Redesigning a minibinder against an Enterobacter agglomerans conjugal transfer protein

The starting design is a 94-residue helical minibinder that lays its first two helices across a conjugal transfer protein from Enterobacter agglomerans. All structures and binding outcomes here are computed, and none comes from an experiment.

Target sequence: MKLSATAVALLCLTASYAAPSYAKDPCATVMCMYGKVTGNSGGDDCKGPEKDFFDIVKKKKGKFQASKTSDARKTFLVECKGADPSSIAEIISKFGRSS

Starting design: GVKKVKKVIKFIHTFFEFFMKRFREALKRGDKEEIRELNFQFRQPHFFFKKIIKKKKKKKKKKEKKLFREMEKEFERMEREFNRLARRFYKKLN

Predicted starting complex, target first:
């Protein structure tokens, strides 16, 4: 469908613009969360990337949706093109369904 | 402990190898947008992780500090390899 060309252009424009002072970084989140999986916390520098992961929450009628939350968190982590699937799976297995 | 640090070192190595596989595939296809995106994504985790390693070295006991120095050296080697391939590609673009 050619109707997506305008939508693609808008998405590209929004992706090109810098977010406010802190932009989400899926690769930092993968590294920080894997550190958390292995008990090697990244300390204060990982607080933001970890928050980006845990702030991804899906609710229906005010109720926490663990499965949908896990899927959304995985979708964010896969945006890091360097993260291998097994490392993402380890993160999601341990923390994907947690509130 | 030493086991947990070694597991993180293996993860970093696997991350870099998977990244380089994707980068080489993008180079073969001549996918300029994917190449630029991969270069951008390499820079973000690279700088971020170097900062964490440096801070962890300062706070760690002698045995763990040695492992973080080894991790830092391995990360620098991976950076040089990435930059070498990226320079070859950008040379062909211009």
């Amino acid at each position: 469908m050619k109707l997506s060309a305008t939508a693609v252009a808008l998405l590209c424009l929004t992706a090109s613009y810098a977010a406010p002072s802190y932009a989400k970084d899926p690769c930092a989140t993968v590294m920080c969360m894997y550190g958390k999986v292995t008990g090697n916390s990244g300390g204060d520098d990982c607080k933001g990337p970890e928050k980006d992961f845990f702030d991804i929450v899906k609710k229906k009628k005010g109720k926490f949706q663990a499965s949908k939350t896990s899927d959304a968190r995985k979708t964010f982590l896969v945006e890091c093109k360097g993260a291998d699937p097994s490392s993402i799976a380890e993160i999601i297995s341990k923390f994907g369904r947690s509130s | 402990g030493v086991k947990k640090v070694k597991k993180v070192i293996k993860f970093i190595h696997t991350f870099f190898e998977f990244f380089m596989k994707r980068f080489r595939e993008a180079l073969k296809r001549g996918d300029k947008e994917e190449i630029r995106e991969l270069n951008f994504q390499f820079r973000q985790p690279h700088f971020f992780f170097k900062k964490i390693i440096k801070k962890k070295k300062k706070k760690k006991k002698k045995k763990e500090k040695k492992l973080f120095r080894e991790m830092e050296k391995e990360f620098e080697r991976m950076e040089r390899e990435f930059n070498r391939l990226a320079r070859r590609f950008y040379k062909k673009l211009n």

On binder helix 1, Phe11 rests against target Val30, Met31, Tyr34 and Ser87, while Phe15 and Phe18 cover the target's Cys80 to Asp84 loop. On helix 2, Pro45, Phe48 and Phe49 meet the target helix around Cys27 and Met31, and Lys51 and Lys55 form salt bridges with target Asp45. Each step is compared with the working design, meaning the best so far, and only improvements are carried forward.

1. Arg22 to Leu leaves predicted binding about the same. Leucine still touches target Lys81 and removes a close pairing of positive charges, but gives up a hydrogen bond to that residue's backbone. The binder shifts, and the gain and loss may cancel.

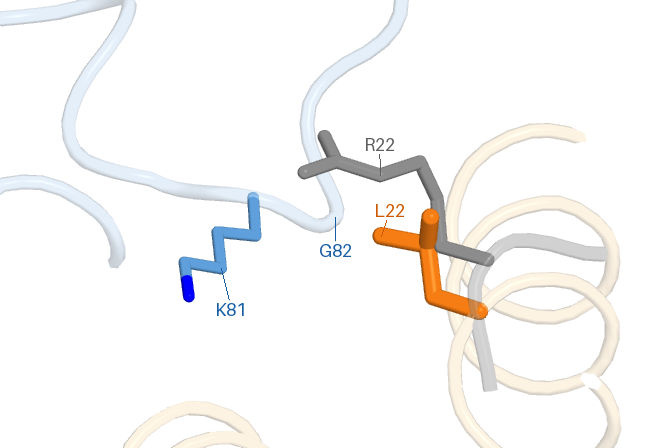
Arg22 to Leu, with the old side chain gray, the new one orange, and target Lys81 and Gly82 blue. In every panel, a dashed line is a polar contact in that particular model; some don't hold up in repeat predictions, and the text doesn't count them.

2. Pro45 to His with Lys63 to Glu is predicted to boost binding, and both join the working design. Histidine keeps proline's contact with target Cys27 but loses Met31, while position 63, on helix 3, makes no lasting contact. Removing a proline may steady helix 2, and glutamate may ease repulsion in a lysine-rich stretch, but their contributions cannot be separated.

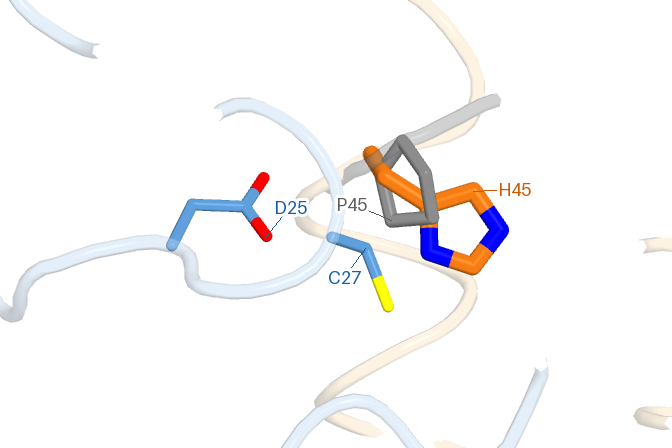
Pro45 to His near target Asp25 and Cys27, with the old binder overlaid on the new pose.

3. Lys4 to Gly with Phe15 to Ile is predicted to diminish binding sharply. Glycine loses a backbone hydrogen bond with target Asn40, and isoleucine only grazes the target loop and no longer reaches Cys27. Either loss could be responsible.

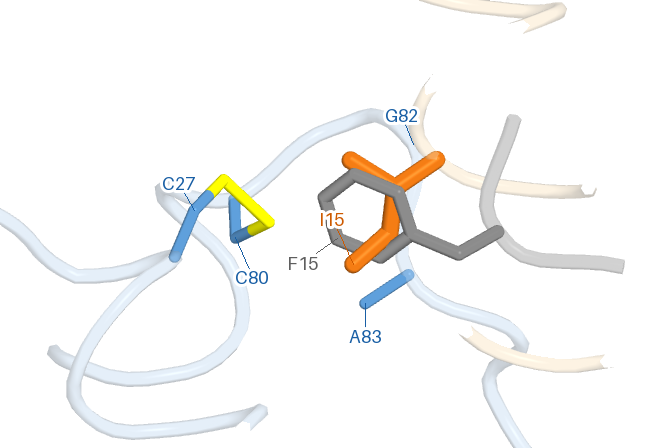
Phe15 to Ile beside target Cys27, Cys80, Gly82 and Ala83.

4. Pairing Phe11 to Leu with Phe49 to Arg greatly diminishes predicted binding. Both original rings touch target Met31, and the variant has no reliable bound arrangement. A charge on this nonpolar patch is a plausible cause, though this step does not isolate it.

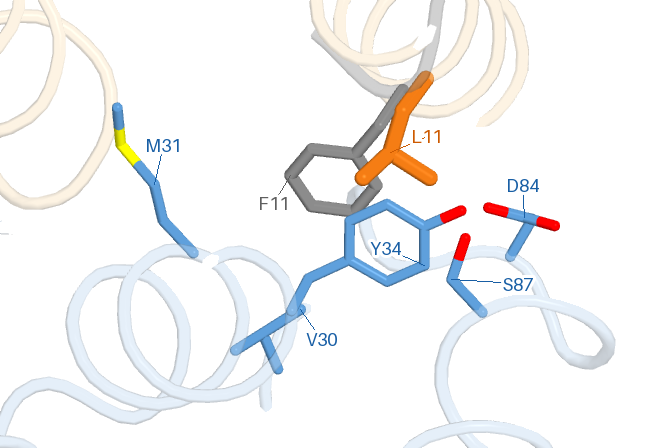
Phe11 to Leu, overlaid on the earlier pose near target Val30, Met31 and Tyr34.

5. Phe11 to Tyr alone is predicted to diminish binding severely. The ring still meets target Val30, Met31, Tyr34 and Ser87, so the contacts offer little explanation. Perhaps the added hydroxyl is costly to bury.

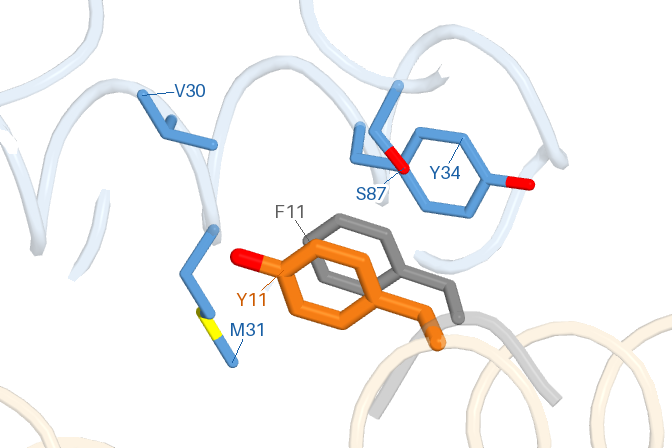
Phe11 to Tyr among target Val30, Met31, Tyr34 and Ser87.

6. Phe47 to Arg boosts predicted binding and is kept. Neither side chain makes steady contact from this helix 2 position, so the interface does not explain the gain. Arginine may simply suit an exposed site better than a greasy ring.

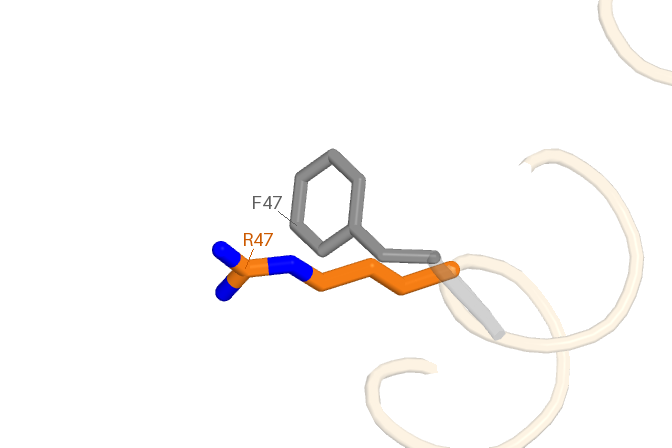
Phe47 to Arg, with no target residue near enough to draw.

7. Together, Phe11 to Tyr and Phe15 to Ser are predicted to diminish binding. Tyrosine stays in the same site, while serine trades the ring's contacts with target Cys27, Cys80 and Ala83 for a hydrogen bond to the Gly82 backbone. The contacts do not show why this drop is milder than with tyrosine alone, though the working design has changed since then.

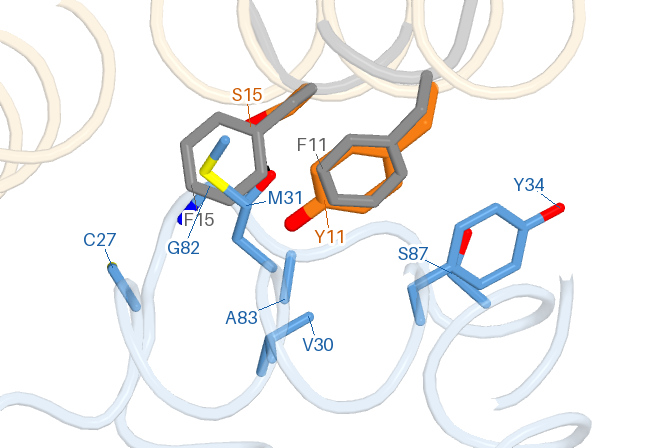
Phe11 to Tyr and Phe15 to Ser, with target Cys27, Met31, Tyr34 and Gly82.

8. Arg22 to Leu with Phe49 to Arg is expected to diminish binding greatly. The original residues touch target Lys81 and Met31 respectively, and no dependable complex emerges once they are replaced. Since Leu22 is tolerated in step 1, suspicion falls on putting arginine against the methionine.

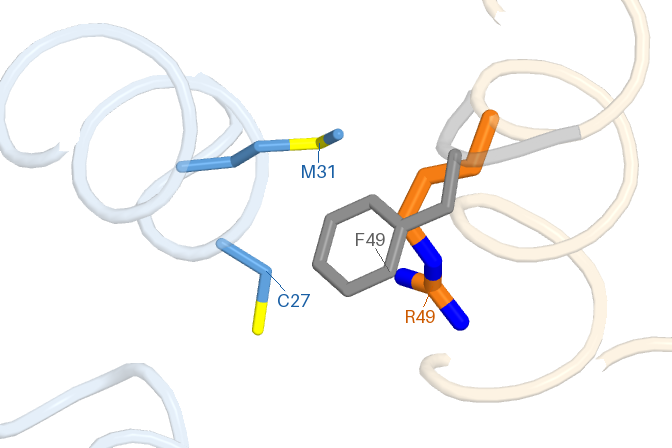
Phe49 to Arg, superimposed on the earlier pose beside target Cys27 and Met31.

9. With Phe48 to Trp, predicted binding diminishes steeply. Tryptophan keeps target Ala28, Met31 and Cys32 but exchanges Asp45 and Pro49 for Cys46, and binder Ile52 comes off Met31. The larger ring probably fits this site poorly.

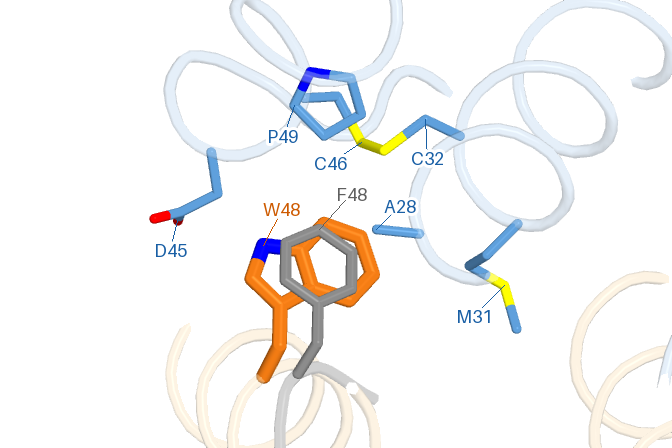
Phe48 to Trp among target Ala28, Met31, Cys32, Asp45, Cys46 and Pro49.

10. Phe11 to Leu by itself makes little difference to predicted binding. Leucine holds target Val30 and Tyr34, and as the binder shifts, its Ile12 picks up the lost Met31 contact. An aromatic ring seems dispensable here, which points to Arg49 as the problem in step 4.

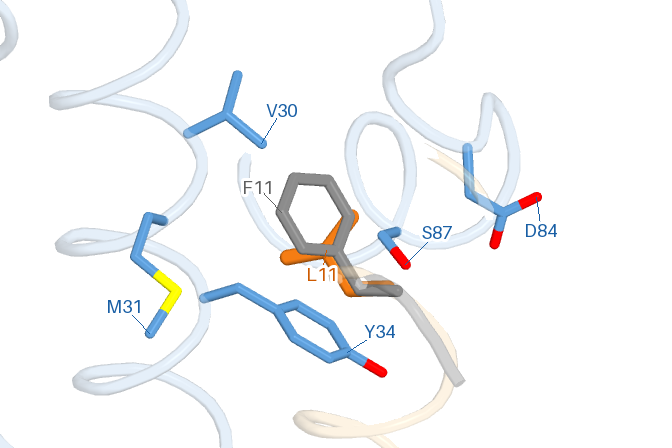
Phe11 to Leu near target Val30, Met31 and Tyr34, with the old binder overlaid on the new pose.

11. Phe11 to Tyr plus Lys56 to Tyr is predicted to diminish binding strongly. In a shifted pose, Tyr11 hydrogen-bonds to the backbone of target Met31, and position 56 swaps a bond to the target's Ser41 backbone for one to Asn40. Given step 5, Tyr11 is the likelier liability, even with a partner for its hydroxyl.

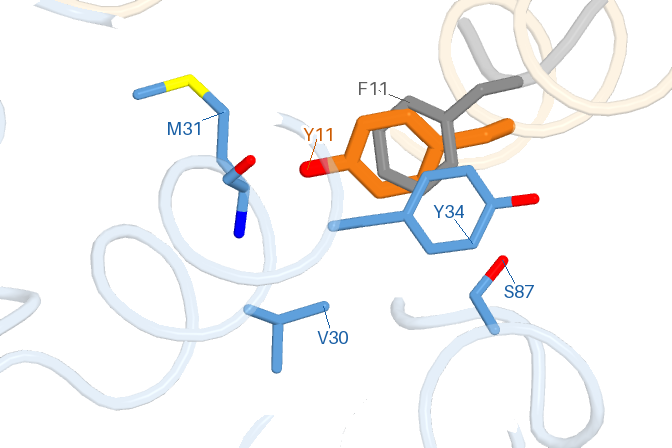
Phe11 to Tyr beside target Val30, Met31, Tyr34 and Ser87.

12. Lys56 to Leu is predicted to boost binding and enters the working design. It gives up the hydrogen bond to the target's Ser41 backbone and leans against Asn40. The binder resettles, its Lys7 forming a salt bridge with target Glu90 while its Phe18 leaves Ala83 and Asp84. The gain may reflect this new seating or leucine's preference for helices.

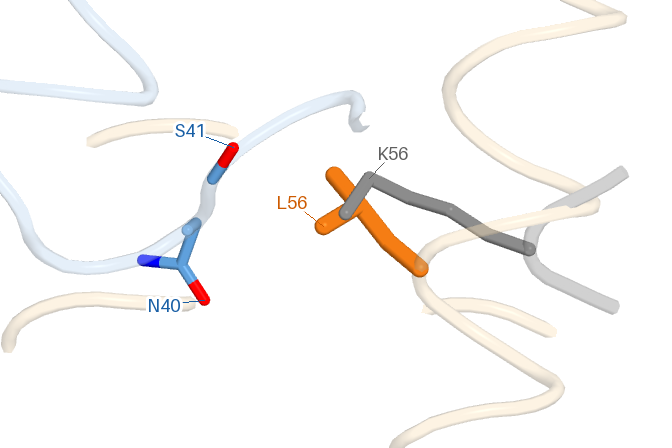
Lys56 to Leu next to target Asn40 and Ser41.

13. Gln44 to Arg leaves predicted binding essentially unchanged. Glutamine has no stable contact in the working design, whereas arginine forms a salt bridge with target Asp25. An ion pair at the rim may barely repay the cost of shedding water.

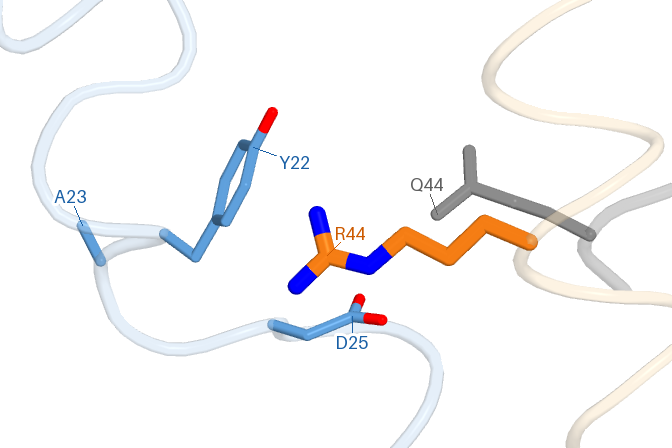
Gln44 to Arg near target Tyr22, Ala23 and Asp25.

14. Combining Phe15 to Val and Phe18 to Ile diminishes predicted binding. Valine retains target Gly82 but loses Cys27 and Cys80, and position 18 exchanges target Lys81 for Asp84. These shorter, branched side chains probably cover the loop less well, though neither is tested separately.

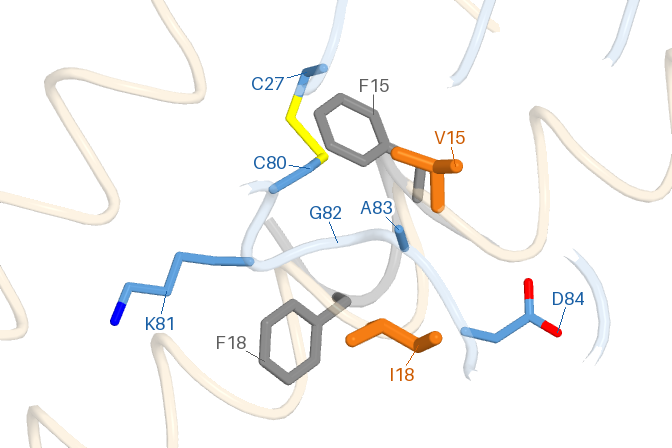
Phe15 to Val and Phe18 to Ile against target Cys27 and the Cys80 to Asp84 loop.

15. Gln44 to Arg with Lys51 to Ser is predicted to be roughly neutral. Arginine again pairs with target Asp25, while serine replaces a salt bridge to target Asp45 with a hydrogen bond. Since Arg44 alone changes little, the charge on Lys51 looks expendable.

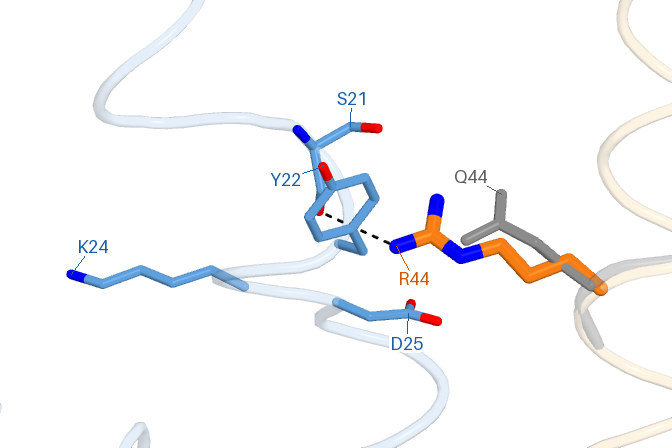
Gln44 to Arg beside target Ser21, Tyr22, Lys24 and Asp25.

16. On its own, Phe15 to Ile is predicted to diminish binding. Isoleucine touches target Cys80 and Ala83 but loses Cys27 and Gly82, and binder Phe11 slips off Met31. Like serine and valine, it seems to lack the reach to span Cys27 and the loop.

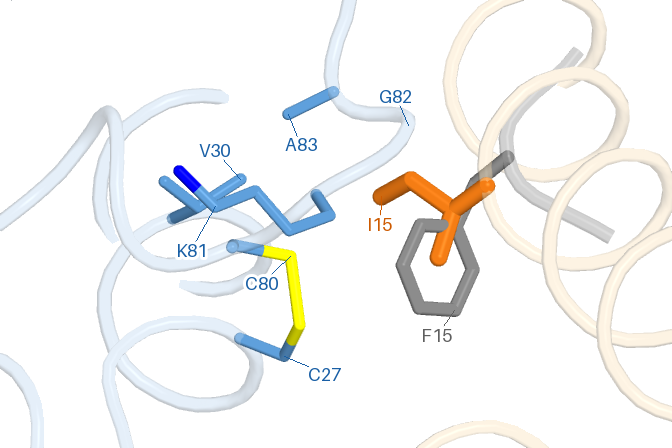
Phe15 to Ile with target Cys27, Cys80, Gly82 and Ala83.

17. Phe49 to Leu is expected to diminish binding. Both side chains touch target Met31, so that contact does not explain the drop, although binder Ile12 loses its hold on the methionine. An aromatic face may suit the sulfur-containing side chain better than leucine does.

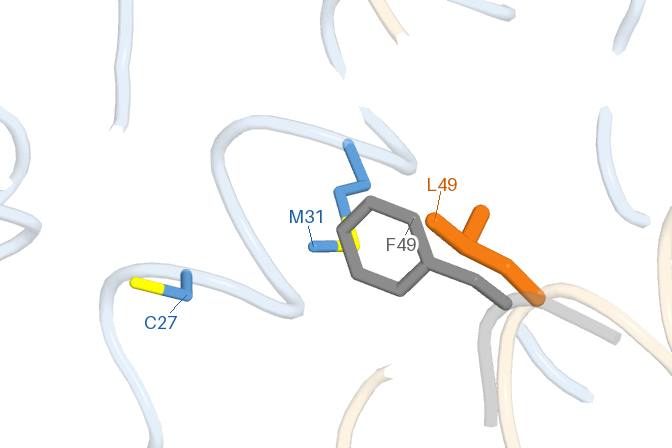
Phe49 to Leu beside target Cys27 and Met31.

18. Phe11 to Arg with Arg22 to Thr is predicted to diminish binding heavily. No trustworthy pose remains to inspect. Placing a charge where the ring meets target Val30, Met31 and Tyr34 is the likelier cause, but the change beside target Lys81 may contribute.

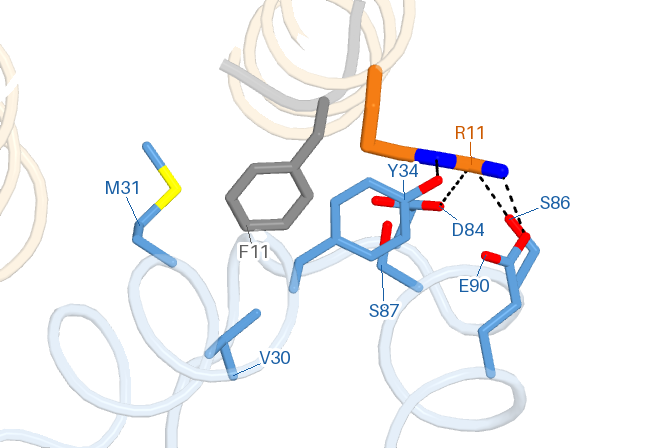
Phe11 to Arg near target Val30, Met31, Tyr34, Ser87 and Glu90.

The best design carries Pro45 to His, Phe47 to Arg, Lys56 to Leu and Lys63 to Glu. It is predicted to bind far better than the start, with a confidently modelled interface.

Final design: GVKKVKKVIKFIHTFFEFFMKRFREALKRGDKEEIRELNFQFRQHHRFFKKIIKKLKKKKKKEEKKLFREMEKEFERMEREFNRLARRFYKKLN

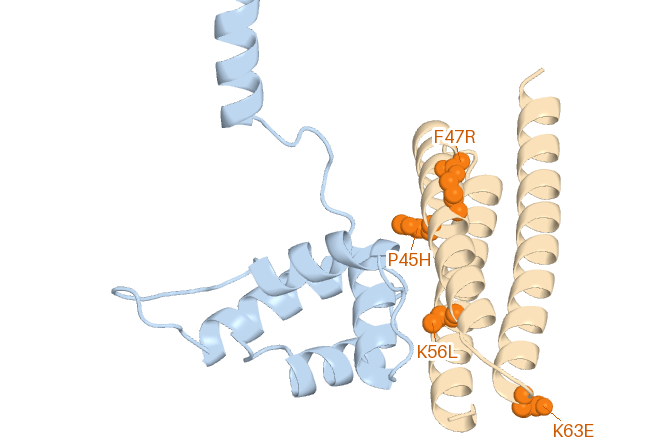
The final complex, with the target pale blue, the binder pale orange and the mutated side chains as orange spheres.

The predictions favor a hydrophobic binder face over target Cys27, Met31 and the neighboring loop, carried by binder positions 11, 15, 48 and 49. Phenylalanine does best of the residues tried at 15, 48 and 49, while 11 accepts phenylalanine or leucine. Around that core, they favor Leu56 against target Asn40, Arg47 away from the interface, and His45 together with Glu63. An extra salt bridge to target Asp25 adds little. They argue against tyrosine at 11, smaller side chains at 15, tryptophan at 48 and leucine at 49, and, from paired mutations only, against arginine at 11 or 49.